User: The target is a bacterial RNA polymerase sigma-70 region 2 domain-containing protein.

Target sequence: MKIPLNMGASSNTSGRAAQNKALERDLAAVKKGDWTAKNNLAKSFANLLRSLAEKRSQDPTTINTLVEAGKEGLYTAAAKFKLDQGAERFHVFALDFVEKAMDNKGKGGFFAWLFRR

Starting nanobody, numbered sequentially: QLQLQESGPGLVKPSETLSLTCTVSGGSVSNKYYVWGWIRQPPGKGLEWIGHILAGRTTFYNPSLENRVTISVDTSKNQFSLKLSSVTAADTAVYYCARDSHGWDLFDPNLYDDRGQGTLVTVSS

The predicted pose of the binder on its target:
Amino acid sequence: MKIPLNMGASSNTSGRAAQNKALERDLAAVKKGDWTAKNNLAKSFANLLRSLAEKRSQDPTTINTLVEAGKEGLYTAAAKFKLDQGAERFHVFALDFVEKAMDNKGKGGFFAWLFRR
Amino acid sequence: QLQLQESGPGLVKPSETLSLTCTVSGGSVSNKYYVWGWIRQPPGKGLEWIGHILAGRTTFYNPSLENRVTISVDTSKNQFSLKLSSVTAADTAVYYCARDSHGWDLFDPNLYDDRGQGTLVTVSS
């Protein structure tokens, strides 16, 4: 017997609908350069950003640098994302931009670290 | 119609590795717009997020478990798997595999769109 997430299945959908609307508003405002919307977007994705940075380094200073690089990738993704595709798809779209930004920063940091030895 | 089915041993000895497989039908485990995850419910407790894989490539684990957890995908069998090493009695729970289409809240087990029936795994001598 399947165990549903909730009895109506749609009750999580209504909470997700509110999350999607908030994300949609922030994405639209980031396209217009709204600094508050950028902060909201970074907060919404803070766990994703930190988790991705921690996969790349154990050093706290490097993790913070990678998180900041990831935010730049996130803002670039927000600027390029077409809202008519649905805000719920943004996180997959943004993942490539975030990881690319971190990988470029990490390569520079890894290379410099290697040659300082 | 999407179906998720857990399989694996229901009894695991302490210090061994818990290994479960989720077989997906009516959908594709390689669909990049979904996260594929594992959650559990210990007896008398709420749901606990174990981890998931995003876009078929990036894994995220509950920090309290991360050194013991591996999640992997077998696209040829349309399956994804959980391994939890060095188990103790505290790892006794009903384990569920799950899918979610809204992946920006990676840590809330109540937000999965779909999940399997669950399978009880008991850790006991």
């Amino acid at each position: 017997m399947k165990i549903p997430l909730n009895m109506g299945a749609s009750s999580n959908t209504s909470g997700r609908a509110a999350q999607n609307k908030a994300l949609e508003r922030d994405l639209a405002a980031v396209k217009k350069g709204d600094w508050t919307a950028k902060n909201n977007l970074a907060k919404s994705f803070a766990n994703l950003l930190r988790s991705l940075a921690e996969k790349r380094s154990q050093d706290p200073t490097t993790i913070n640098t990678l998180v900041e690089a990831g935010k730049e990738g996130l803002y670039t993704a927000a600027a390029k994302f077409k809202l008519d595709q649905g805000a719920e798809r943004f996180h997959v779209f943004a993942l490539d931009f975030v990881e690319k930004a971190m990988d470029n920063k990490g390569k520079g940091g890894f290379f410099a670290w290697l040659f300082r030895r | 119609q999407l179906q998720l089915q857990e399989s694996g041993p229901g009894l695991v000895k302490p210090s061994e590795t818990l290994s479960l497989t989720c077989t997906v039908s009516g959908g594709s485990v390689s669909n990049k717009y979904y996260v594929w995850g594992w959650i559990r419910q210990p007896p008398g407790k709420g749901l606990e997020w174990i981890g998931h894989i995003l876009a078929g490539r990036t894994t995220f684990y509950n920090p309290s478990l991360e050194n013991r957890v591996t999640i992997s995908v077998d696209t040829s069998k349309n399956q994804f798997s959980l391994k939890l090493s060095s188990v103790t009695a505290a790892d006794t729970a009903v384990y569920y595999c799950a899918r979610d289409s809204h992946g920006w809240d990676l840590f809330d087990p109540n937000l999965y769109d779909d999940r399997g029936q669950g399978t009880l795994v008991t850790v006991s001598s």

Model: All structures and outcomes here are computed predictions, untested by experiment.

User: Is Gly103Pro in the binder a mutation I'd regret ordering?

Model: Probably; predicted binding gets worse. Gly103 in CDR3 only grazes target His91, and with proline the binder has no reliable placement. Proline restricts the backbone, which may disfavor this loop's present shape.

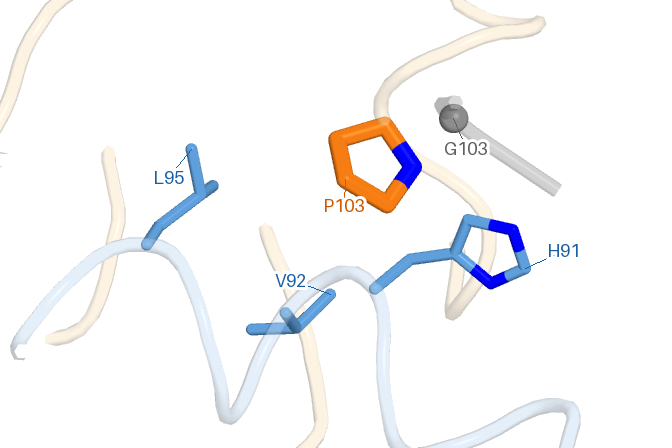
Gly103Pro near target His91, Val92 and Leu95, with the old residue gray, the new one orange and the target blue. Dashes in these pictures mark polar contacts in a single prediction; the text goes by what most predictions agree on, which may be fewer bonds.

User: Does Asp100Tyr/Trp104Phe/Asn110Leu outperform the incumbent?

Model: No, it is predicted to underperform. In CDR3, Asp100 forms a salt bridge with target Arg16, Trp104 rests against target Leu23, Phe45 and His91, and Asn110 brushes target Asn12. Losing the charge or shrinking the ring could matter, but the candidate's structure is uncertain.

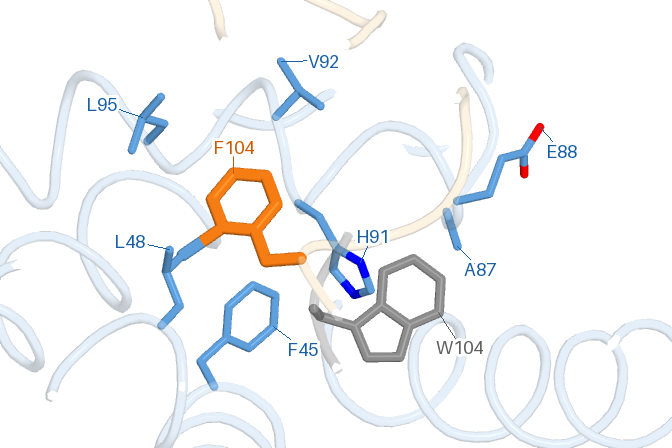
Trp104Phe near target Phe45, Leu48 and His91.

User: Classify Thr58Tyr as affinity-enhancing, affinity-reducing or neutral.

Model: Affinity-enhancing, by prediction. Thr58 in CDR2 hardly reaches target Leu52, Lys55, Leu95 and Glu99, whereas tyrosine packs against both leucines and Glu99. Its ring probably covers nonpolar surface that threonine leaves open. This candidate becomes the incumbent.

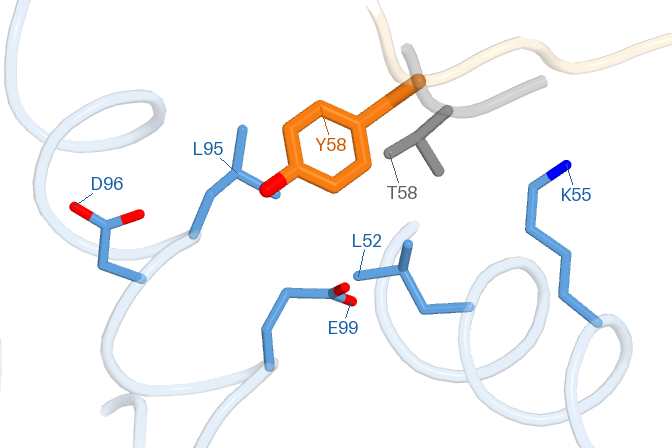
Thr58Tyr among target Leu52, Leu95 and Glu99.

User: Does Lys32Leu/Phe60Ser/His102Thr compromise binding relative to the incumbent?

Model: Yes, the predicted loss is large. Lys32 in CDR1 touches target Val92, Phe60 in CDR2 lies across target Leu48, Ser51, Leu52 and Lys55, and His102 in CDR3 hydrogen-bonds to target Arg16 and Asn20. No dependable complex emerges. Serine plausibly cannot replace the ring's packing, though its effect isn't isolated.

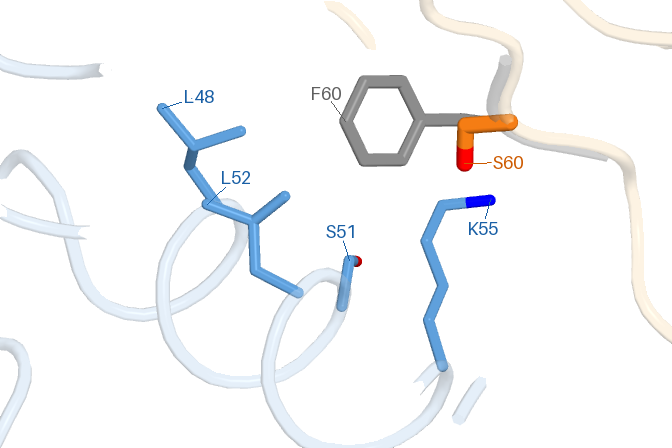
Phe60Ser overlaid on the earlier pose, near target Leu48, Ser51 and Leu52.

User: Does Tyr33Asp hurt binding?

Model: Yes, it is expected to hurt badly. Tyr33 in CDR1 packs against target Arg89 and Val92, with a backbone hydrogen bond to target His91. Aspartate leaves the docking uncertain, perhaps because a short, charged side chain cannot cover that patch.

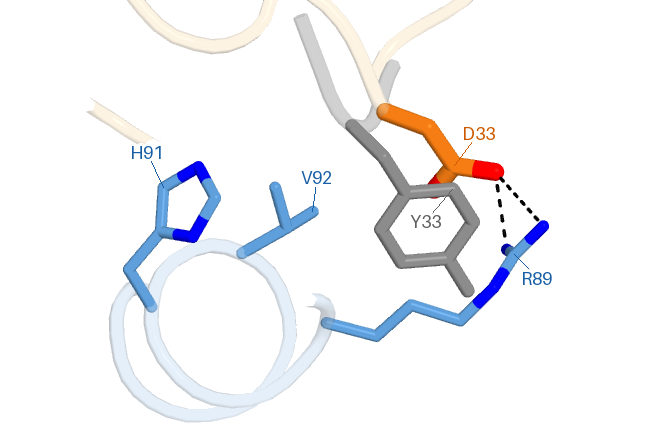
Tyr33Asp beside target Arg89, His91 and Val92.

User: We're deciding what to keep, so should Trp104Asp bind worse than the incumbent?

Model: Yes, far worse in the predictions. Binder Trp104 sits against target Leu23, Phe45, Leu48 and His91, and aspartate yields no convincing pose. In this loop, the mutation seems to surrender hydrophobic contact without compensation.

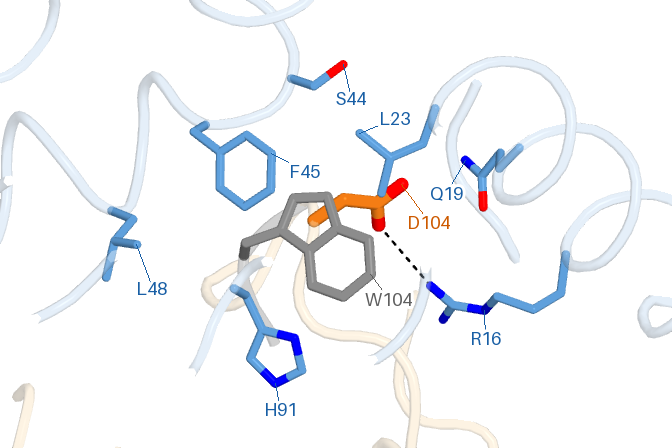
Trp104Asp near target Leu23, Phe45, Leu48 and His91.

User: Would I regret ordering Tyr33Gln/His102Trp/Leu106Tyr?

Model: Probably; computed binding is much worse. The binder gives up the Tyr33 ring on target Arg89 and Val92, and the histidine bonded to target Arg16 and Asn20. Leu106 in CDR3 only skims target Asn47. With no trustworthy new structure, the cause stays unassigned.

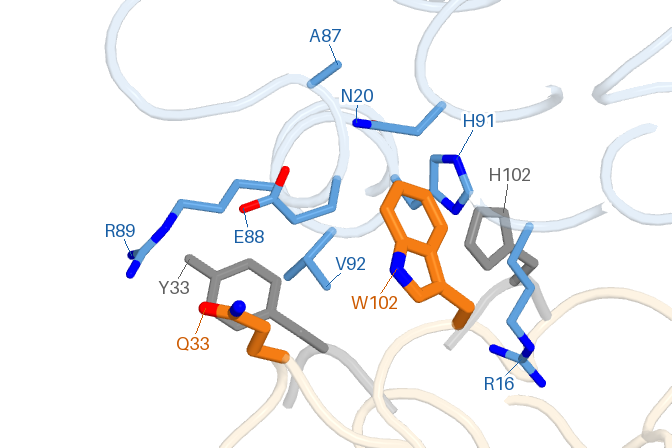
His102Trp and Tyr33Gln with target Arg16, Asn20, Arg89 and Val92.

User: Is it fair to say Gly103Pro, now alongside Tyr58, outperforms the incumbent?

Model: No, it is predicted to fall far short. Binder Gly103 has no stable contact here, while proline meets target His91 and the pose shifts. That added contact doesn't explain the loss; backbone restriction might.

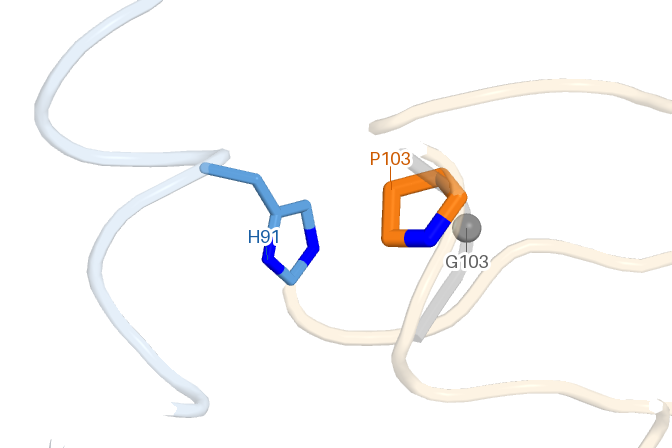
Gly103Pro beside target His91.

User: How would you classify Trp104Gly for affinity?

Model: Strongly affinity-reducing, as modelled. Glycine removes the whole side chain that meets target Leu23, Phe45, Leu48 and His91, and no clear binding arrangement remains. Lost packing and a looser loop may both contribute.

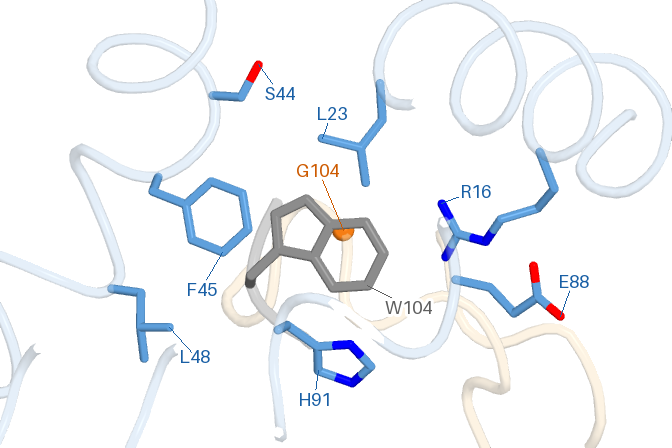
Trp104Gly overlaid on the earlier pose, near target Leu23, Phe45 and Leu48.

User: Does Phe60Ile/Ser101Glu/Trp104Met compromise binding?

Model: Yes, predicted binding drops sharply. Binder Phe60 and Trp104 both contact target Leu48, while Ser101 in CDR3 lightly touches target Arg16 and His91. The new contacts are unresolved. Smaller hydrophobic residues may substitute poorly for the rings, but the added charge could also be responsible.

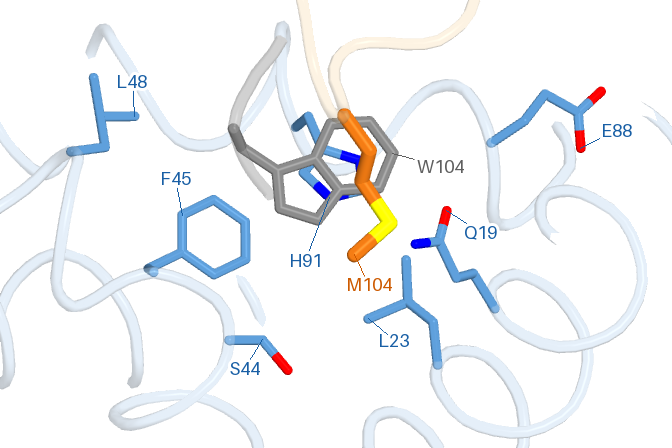
Trp104Met near target Leu23, Phe45 and Leu48.

User: Does His102Asn/Trp104Asp/Leu111Gly hurt binding?

Model: Yes, severely, according to the prediction, which gives no firm pose. Besides removing the tryptophan's packing, it replaces two CDR3 partners of target Arg16: His102 and Leu111. The latter bonds through its backbone, also to target Asn12, and glycine might loosen that stretch.

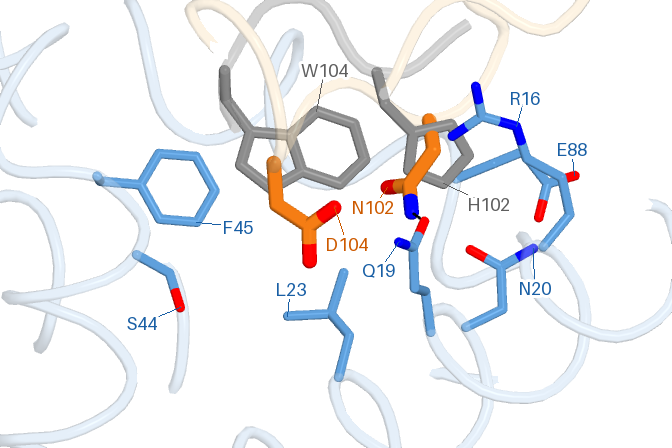
Trp104Asp and His102Asn with target Arg16, Asn20, Leu23 and Phe45.

User: For our shortlist, should Ser101Tyr bind worse than the incumbent?

Model: Yes, it is expected to bind far worse. Binder Ser101 makes only glancing contact with target Arg16 and His91, yet the tyrosine candidate cannot be placed reliably. There may be too little room for a ring.

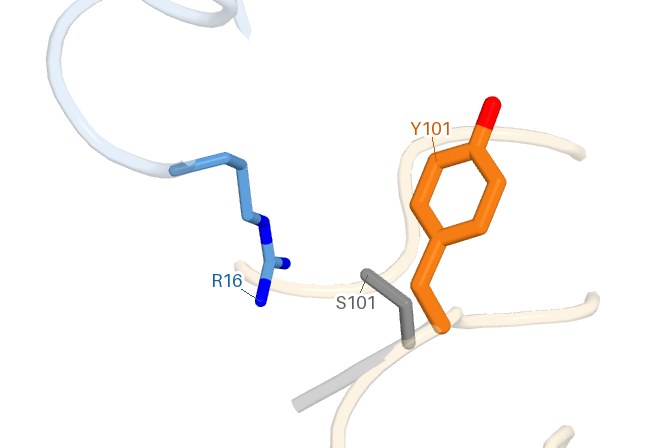
Ser101Tyr beside target Arg16.

User: Is Tyr33Phe/Leu54Glu/Tyr112Arg an order I'd regret?

Model: Probably; modelled binding is far weaker, with no settled pose. Phenylalanine retains the ring that meets target Arg89 and Val92, and Tyr112 in CDR3 only brushes target Asn12. Leu54 in CDR2 leans on target Leu95, so a charge there is a plausible but unproven cause.

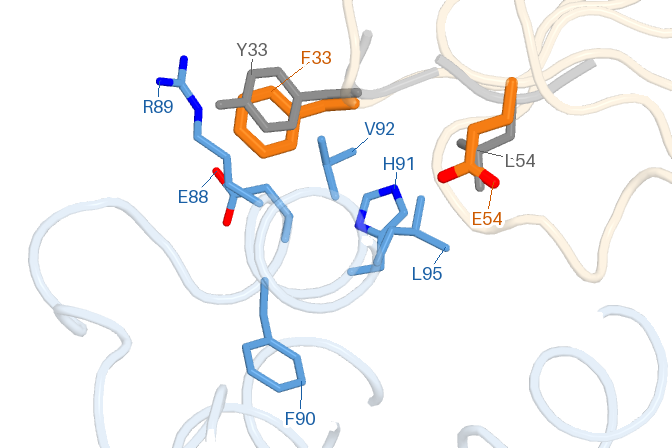
Tyr33Phe and Leu54Glu overlaid on the earlier pose, near target Arg89, Val92 and Leu95.

User: Does Gly103Pro/Trp104Asp/Leu106Ala outperform the incumbent?

Model: Yes, it is predicted to bind better, and all three mutations carry forward. The pose shifts, Pro103 rests on target His91, and Ala106 has no lasting contact. Asp104 gives up tryptophan's contacts with target Leu23 and His91 and nestles against target Ser44, Phe45, Asn47 and Leu48. It hydrogen-bonds to the target backbone at Ala46, Asn47 and Leu48, with further bonds to Asn47.

Elsewhere, binder Leu54 gains contact with target Val92, Tyr58 bonds to target Asp96 and His102 reaches target Gln19, while Lys32 leaves target Val92.

Aspartate suits exposed backbone amides in a helical turn, and the reshaped loop may bring it within reach of them. Gly103Pro and Trp104Asp each fare far worse alone, and Leu106Ala has no separate test, so the gain belongs to the combination.

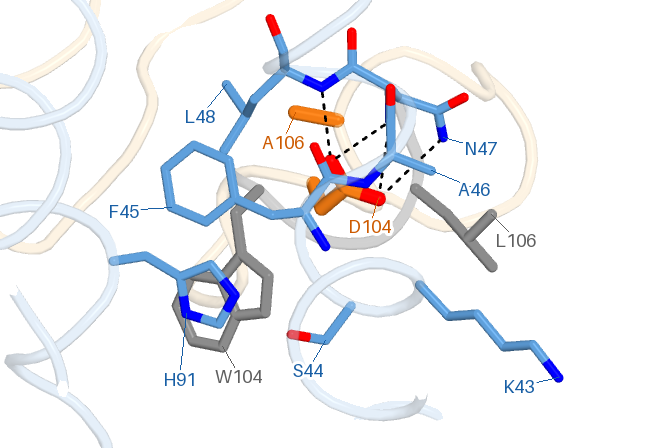
Trp104Asp and Leu106Ala with target Ser44, Phe45, Ala46, Asn47 and Leu48.

User: Classify Asp113Ala as enhancing, reducing or neutral for affinity.

Model: Neutral in the predictions, so the incumbent stays. Asp113 in CDR3 loses its salt bridge to target Arg16. In a shifted pose, alanine makes a backbone-to-backbone hydrogen bond with target Ser11, and binder Pro103 reaches target Leu48, possibly offsetting the loss.

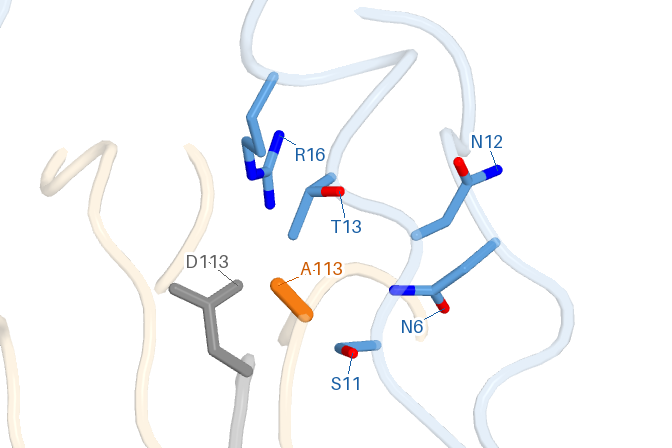
Asp113Ala near target Ser11 and Arg16.

User: Does Arg57Glu/Tyr58Arg/Tyr112Arg compromise binding?

Model: Yes, computed binding is far worse, and the placement is doubtful. In CDR2, Arg57 forms a salt bridge with target Asp96, while Tyr58 bonds to it and covers target Leu95 and Glu99. Binder Tyr112 has no steady partner. Glutamate may be repelled by this acidic patch, and losing the Tyr58 ring may add to the cost.

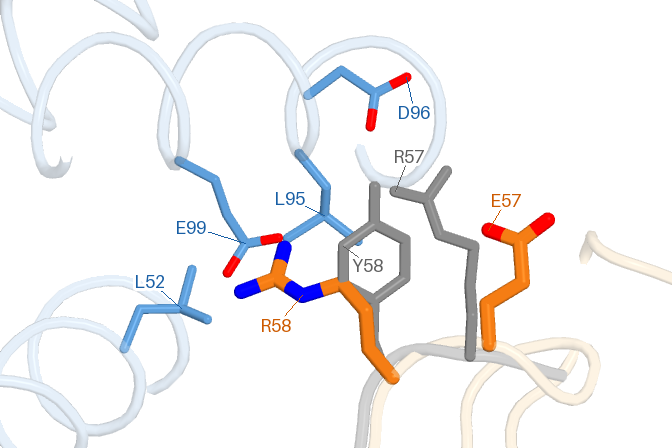
Tyr58Arg and Arg57Glu overlaid on the earlier pose, near target Leu95, Asp96 and Glu99.

User: Does His102Tyr hurt binding?

Model: No, it is predicted to help, and it is kept. Tyrosine preserves histidine's packing against target Arg16 and Gln19 and adds target His91, although binder Asp104 loses its backbone partner at target Ala46. The larger ring presumably spans this gap better.

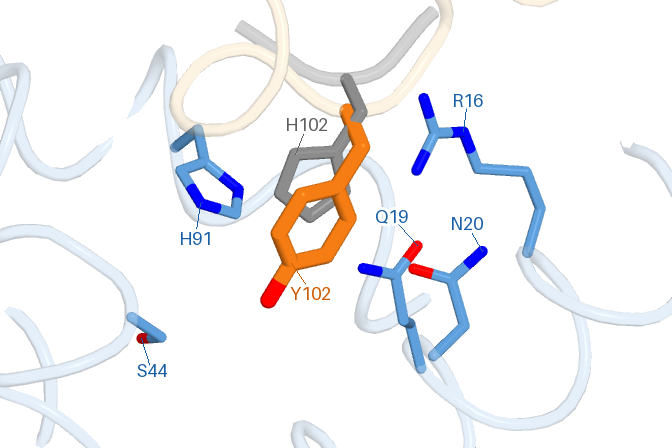
His102Tyr among target Arg16, Gln19 and His91.

User: Which candidate ranks best overall?

Model: The one carrying Thr58Tyr/His102Tyr/Gly103Pro/Trp104Asp/Leu106Ala, which is predicted to bind far better than the start and has a confidently modelled interface.

Its sequence: QLQLQESGPGLVKPSETLSLTCTVSGGSVSNKYYVWGWIRQPPGKGLEWIGHILAGRYTFYNPSLENRVTISVDTSKNQFSLKLSSVTAADTAVYYCARDSYPDDAFDPNLYDDRGQGTLVTVSS

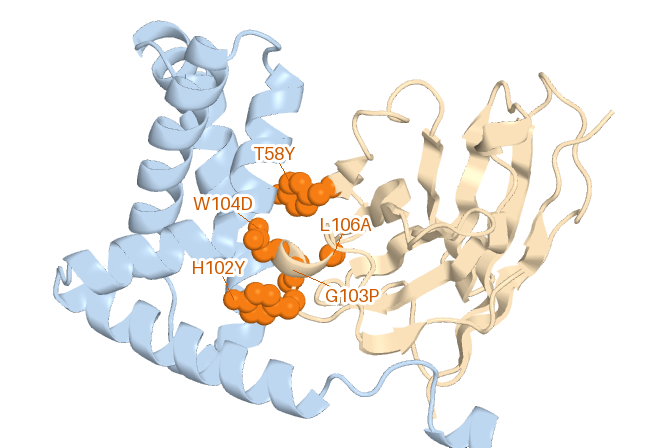
The final complex, with the target pale blue, the binder pale orange and the mutated side chains as orange spheres.

User: What does this target want from a binder?

Model: The predictions favor aromatic and hydrophobic cover for its helices: binder Tyr33 on target Arg89 and Val92, Leu54 and Tyr58 around target Leu95, and Phe60 on target Leu48 and Leu52. Complementary charges accompany these, with binder Arg57 facing target Asp96, and binder Asp100, Asp105 and Asp113 around target Arg16, though Asp113 appears replaceable.

In CDR3, they favor Tyr102 spanning target Arg16, Gln19 and His91, and Asp104 bonding to the target backbone when accompanied by Pro103 and Ala106. Without that combination, tryptophan is the best residue tried at 104.

They disfavor introducing Pro103 or Asp104 alone, aspartate at 33, tyrosine at 101 and glycine at 104. Acidic residues at 54 or 57 and loss of the ring at 60 also look risky, though that evidence comes only from combined mutations.